Client: How can a binder cover a helical surface where greasy side chains lie among charged and polar ones? My target is an archaeal DUF4145 domain-containing protein.

Its sequence: MISEREKVQIFLMEIQDIDDQINKQEHMRALRGMRALIEGLCKEICRINGFKIPENPKIPNLSGTLISNKIIDGHMKSWFDAFYSIANEAAHNVDSGNIIDPRPEMRNGVFNTTIEIGNLLILQLITKI

My 75-residue starting minibinder: MITVEEIKARLEEVVAREGYTEADVEEALQEIAEESGGIVRPIKVIALSTGIVLVAFEYEDENGEKAIEVLKIVR

The predicted pose of the binder on its target:
Amino acid sequence: MISEREKVQIFLMEIQDIDDQINKQEHMRALRGMRALIEGLCKEICRINGFKIPENPKIPNLSGTLISNKIIDGHMKSWFDAFYSIANEAAHNVDSGNIIDPRPEMRNGVFNTTIEIGNLLILQLITKI
Amino acid sequence: MITVEEIKARLEEVVAREGYTEADVEEALQEIAEESGGIVRPIKVIALSTGIVLVAFEYEDENGEKAIEVLKIVR
């Protein structure tokens, strides 16, 4: 069982890995990393607060649990859903042999939003320590 | 006793320097931790290519309650 200190360290390392992937122009890998980061943080917030983790624990259902419990607001929920749509489309295209590289402006916006969401979610985790 | 606001201000001065590195911020946080006498215990510093710096540490308040703090510093 890992400590809360170690969990925060791991989440920050994941953010740094995503930044590195973007700098190396590994944008699809970065998008998958961002999805995994947000899902992991949401699940951990559910676990420490005793919220029921949805049967299908993907971003839309996880963020639904968080908005119901007032961890996030409607603007944040909208960003989660939009991000999930982008990340799923990218993952689908890789599986089918098509690769879609988002425009630079969209990539920067998604990454910056992911960092803001990640930091907010990390702060929710540390309020329980 | 040093406050979280004072810690942030000192780290912001480091990040404001032209050519600062992640190591510079780590060193400053370590110095703060040593000066604090155990109130501040570093966890992780990351300096992102976007100019965002995330700084995580354990902080013991005046009541002896321990918390983890994560600061976002932007140039």

Consultant: It has to bury nonpolar surface while leaving polar groups a partner or access to water. Here, binder strands lie across target V8, L12, I15 and I115, while binder E58 and K72 form salt bridges with target R5 and E116. All structures and outcomes here are computed, so real binding may differ.

Client: Taking that binder as the parent, what does I43E/K44Y do?

Consultant: It is predicted to bind far worse. The parent's I43 rests against target R5 and Q9, and its K44 against target Q9, L12 and M13. The variant has no reliable placement, so its contacts cannot be read.

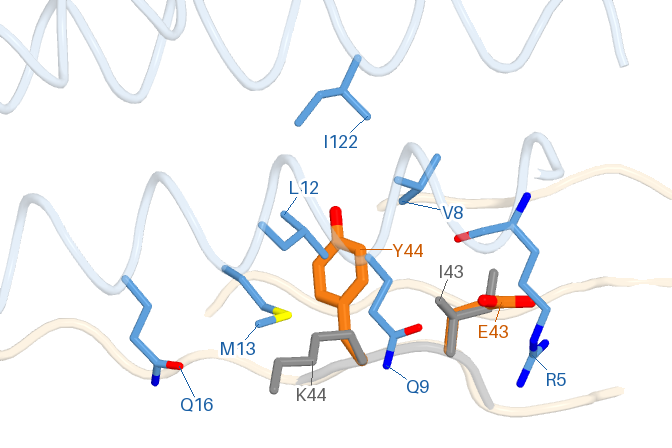
I43E/K44Y overlaid on the parent's pose near target R5, Q9, L12 and M13, with old side chains gray, new ones orange and target residues blue. In every panel, a dashed line is a polar contact in that particular model; only those that persist from model to model count as bonds in the text.

Client: And I46V/E69V?

Consultant: That comes out ahead in the prediction and becomes the parent. The smaller V46 keeps target L12 and Q16 but lets go of I15, while position 69 loses a faint touch on target I126. Some packing disappears elsewhere too, so the contacts don't explain the gain.

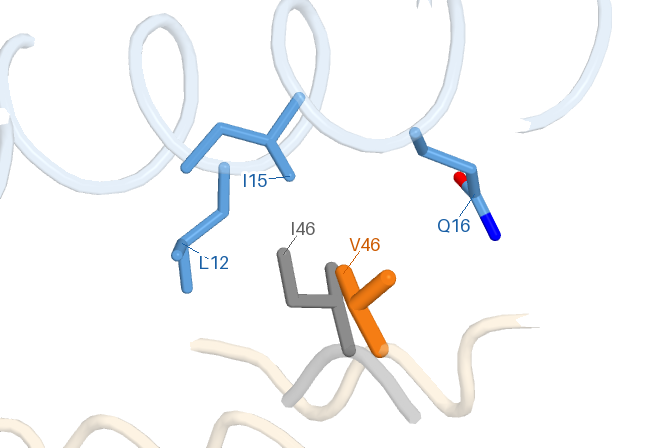
I46V beside target L12, I15 and Q16.

Client: What about I43N/L48K?

Consultant: Predicted binding is much worse. N43 hydrogen-bonds to target Q9 and the R5 backbone, but K48 keeps only target I15, losing D19 and F111. Binder T50 also leaves F111. The new polar bonds may not repay the lost nonpolar burial.

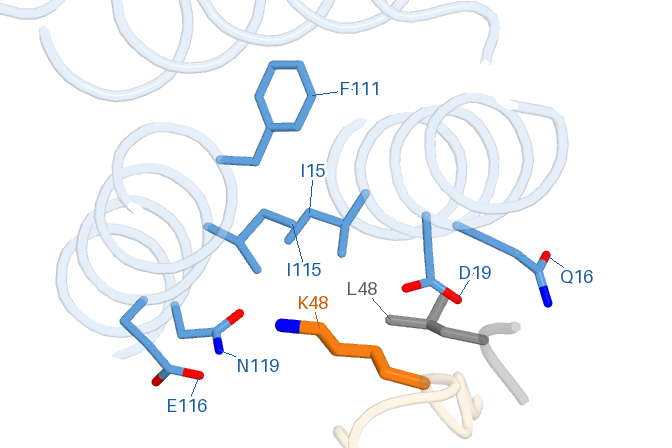
L48K near target I15, D19 and F111.

Client: How does I68N/K72Y fare?

Consultant: It falls behind in the prediction. I68 spans target E4, V8, I126 and I129, whereas N68 reaches only V8. Y72 trades the salt bridge to target E116 for packing against I115 and N119, and binder E58 loses its bridge too. Either mutation could be responsible.

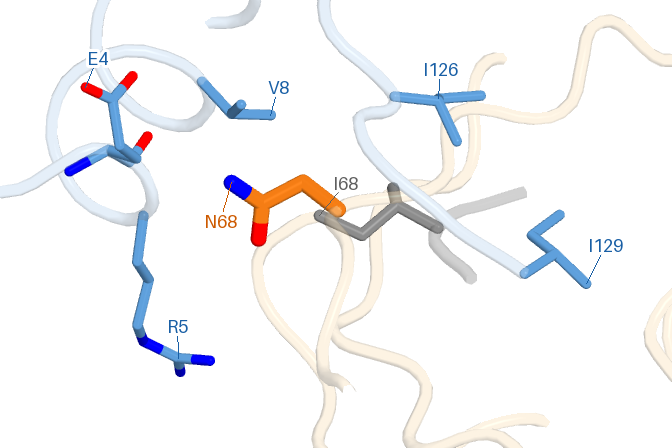
I68N among target E4, V8, I126 and I129.

Client: E22D/A67I?

Consultant: This variant is predicted to bind worse. Shortening E22 removes a slight contact with target Q16, while position 67 only grazes target I129 either way. Such small differences leave the cause unclear.

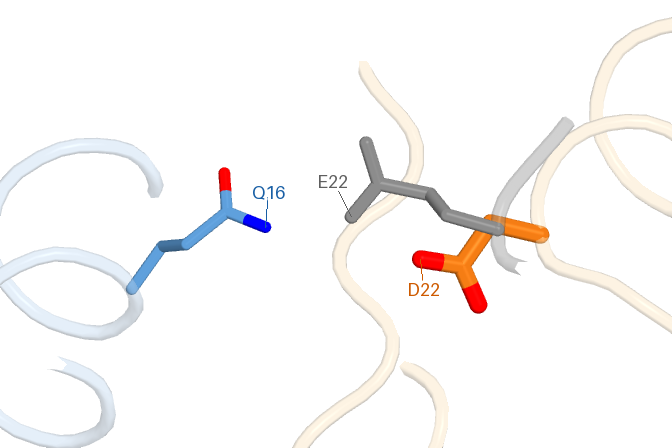
E22D near target Q16.

Client: What happens with I43M/S49A?

Consultant: The prediction puts it behind. M43 keeps target R5 and exchanges Q9 for V8. A49 retains a backbone hydrogen bond to target D19, but lacks the hydroxyl that bonds to D19 and N23, a plausible cost.

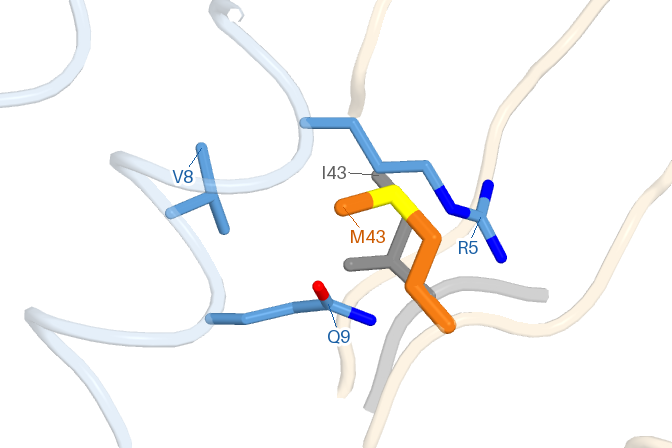
I43M beside target R5, V8 and Q9.

Client: And T50N/V70D?

Consultant: Predicted binding is about the same, so the parent stays. N50 keeps target F111 and adds a hydrogen bond to N112. V70 skims target V8 and N119, whereas D70 lies against target L123. The added contacts might offset the cost of placing a charge beside leucine.

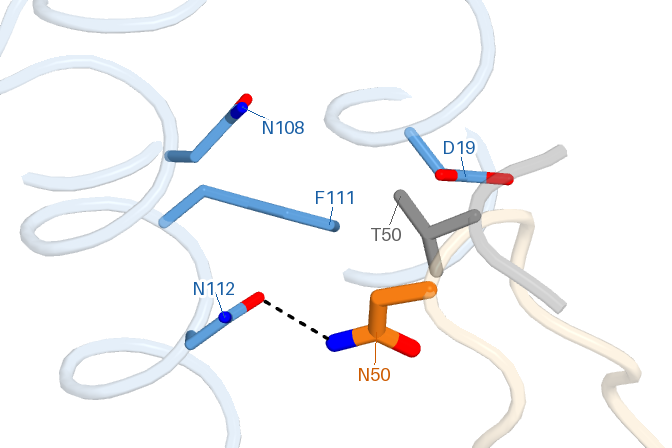
T50N near target F111 and N112.

Client: What does A56P/E65D do?

Consultant: It is predicted to bind worse. A56 brushes target V8 and L12; P56 sits against L12, but binder K44 loses target L12 and M13. Position 65 has no stable contact either way. Proline lacks a backbone NH and may distort the strand.

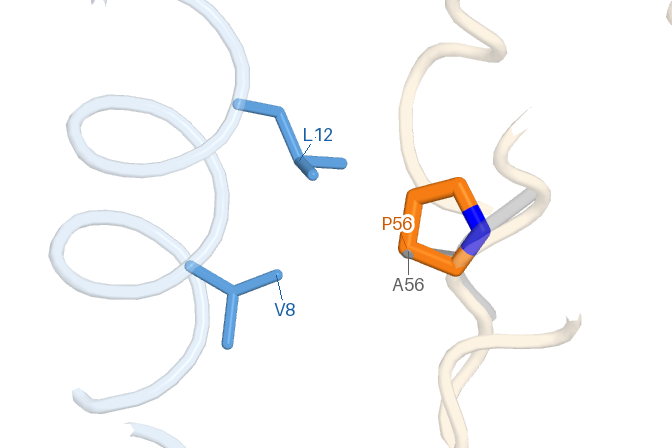
A56P beside target V8 and L12.

Client: How about V46G/E65S?

Consultant: It comes out roughly level in the prediction and isn't kept. Glycine largely gives up valine's packing on target L12 and Q16, and position 65 stays uninvolved. Binder neighbors may compensate: the A47 backbone hydrogen-bonds to target Q16, and L48 packs against that glutamine.

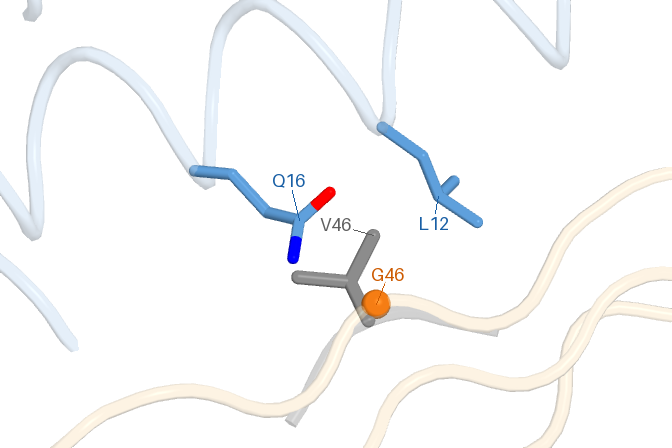
V46G near target L12 and Q16.

Client: R41E/I68W?

Consultant: That lands far behind in the prediction. E41 removes a positive charge near target R5, and W68 keeps isoleucine's partners while adding R5. Both look helpful, so the contacts offer no explanation, though tryptophan could be too bulky.

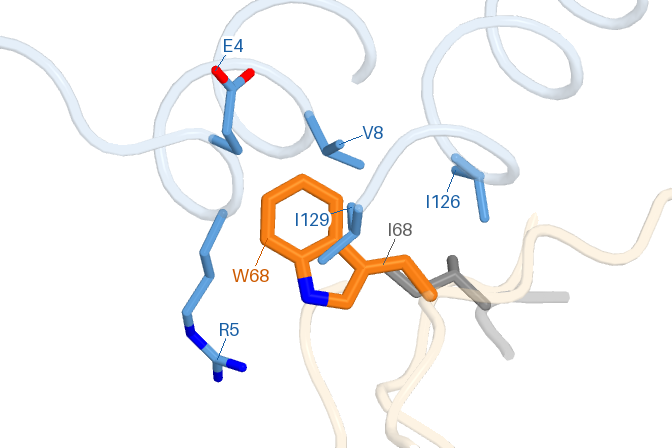
I68W among target E4, R5, V8, I126 and I129.

Client: What about K44L/K66V?

Consultant: Modelled binding is worse. L44 keeps target L12 but swaps M13 for Q9, and V66 loses lysine's contact with target I129. Lysine's long hydrocarbon stem may provide reach that these shorter residues lack.

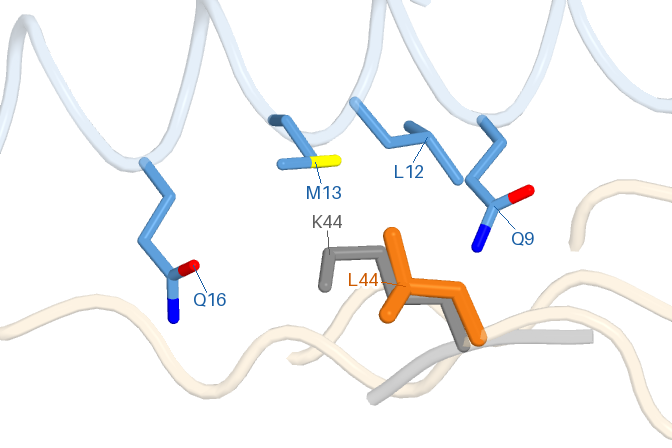
K44L beside target Q9, L12 and M13.

Client: And E58D/V70I?

Consultant: This is predicted to bind better and becomes the parent. D58 gives up target I129 but keeps the salt bridge to R5 and now packs against it, as does binder R41. I70 turns a glancing touch on target V8 into packing. A closer fit to this helix may explain the gain, though neither mutation is isolated.

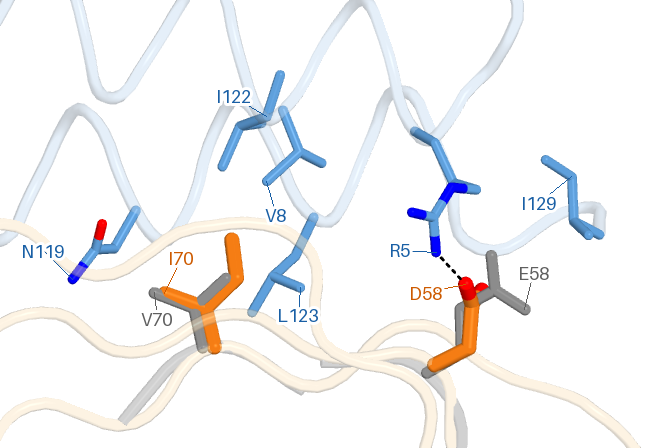
E58D/V70I near target R5, V8, I122 and I129.

Client: What comes of E34D/E65R?

Consultant: The prediction is essentially unchanged, and the parent stays. Neither position holds a lasting target contact before or after, which may be why even a charge reversal is tolerated.

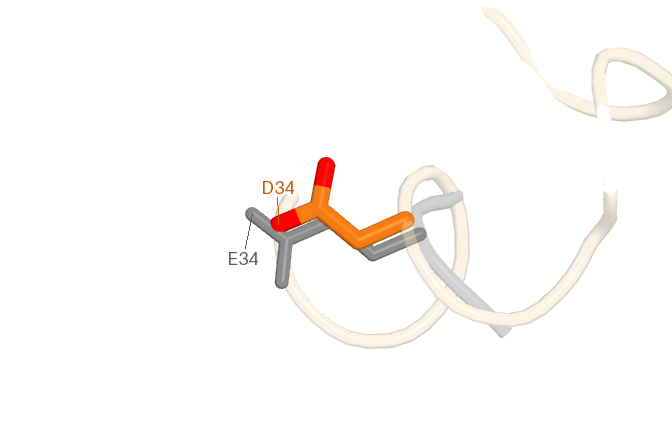
E34D, with no target residue close enough to draw.

Client: How does L54V/A56V do?

Consultant: It is predicted to bind far worse. In the parent, L54 nestles against target L12, I15 and I115, while A56 just meets target V8 and L12. The variant cannot be placed with confidence. Valine may be too short at 54, too large at 56, or both.

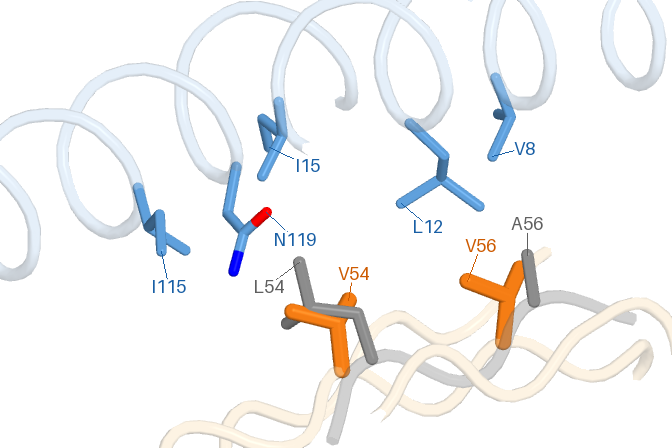
L54V/A56V near target V8, L12, I15 and I115.

Client: I43L/I52V?

Consultant: It roughly ties in the prediction and isn't carried forward. L43 keeps target R5 and Q9 and adds V8. V52 still grazes target N112 but no longer I115. The added packing may balance losses elsewhere, including hydrogen bonds from binder E22 and P42.

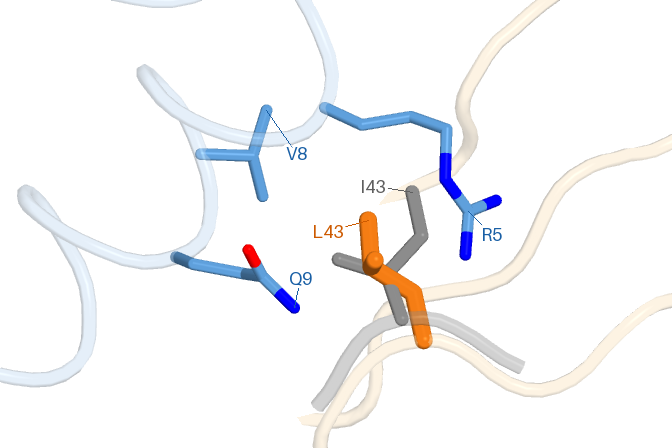
I43L beside target R5, V8 and Q9.

Client: And K44L/L54I?

Consultant: It comes out far behind in the prediction. L44 keeps target L12 but loses Q9 and M13, while I54 keeps target L12 and I115 but loses I15. Together with the L54V variant, this suggests that branching next to the backbone suits position 54 poorly, although both carry another mutation.

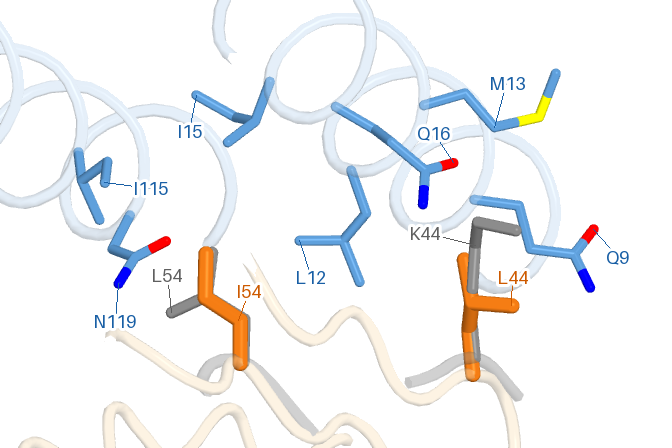
K44L/L54I near target Q9, L12, M13, I15 and I115.

Client: Which design is best overall?

Consultant: The one carrying I46V/E58D/E69V/V70I. It has a confidently modelled interface and is predicted to bind better than the start.

Its sequence: MITVEEIKARLEEVVAREGYTEADVEEALQEIAEESGGIVRPIKVVALSTGIVLVAFDYEDENGEKAIVILKIVR

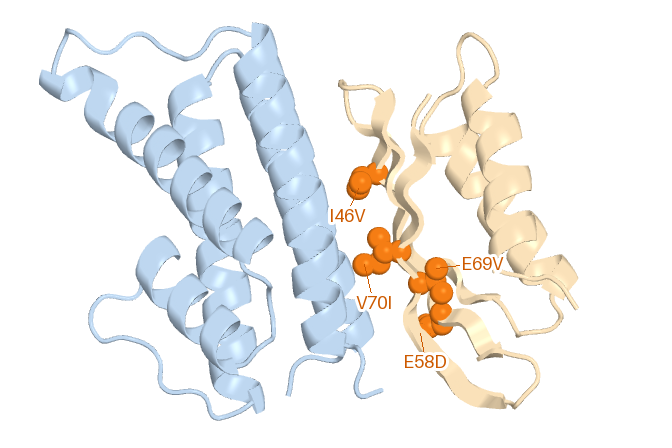
The whole final complex, with the target pale blue, the binder pale orange and the I46V/E58D/E69V/V70I side chains as orange spheres.

Client: What does this target want from a binder?

Consultant: Because the mutations come in pairs, preferences at single positions are inferences. The predictions favor a strand face of moderately sized aliphatic residues: L54 against target L12, I15 and I115; L48 against target I15 and F111; and I68 and I70 over target V8. Binder position 43 suits isoleucine or leucine, 46 suits valine and tolerates glycine, and 44 does best with lysine reaching across target Q9, L12 and M13.

Around that face, they favor polar partners: D58 for target R5, S49 for target D19 and N23, and K72 for target E116. They argue against polar replacements at binder 43, 48 and 68, bulky aromatics at 44 and 68, valine or isoleucine at 54, and proline or valine at 56.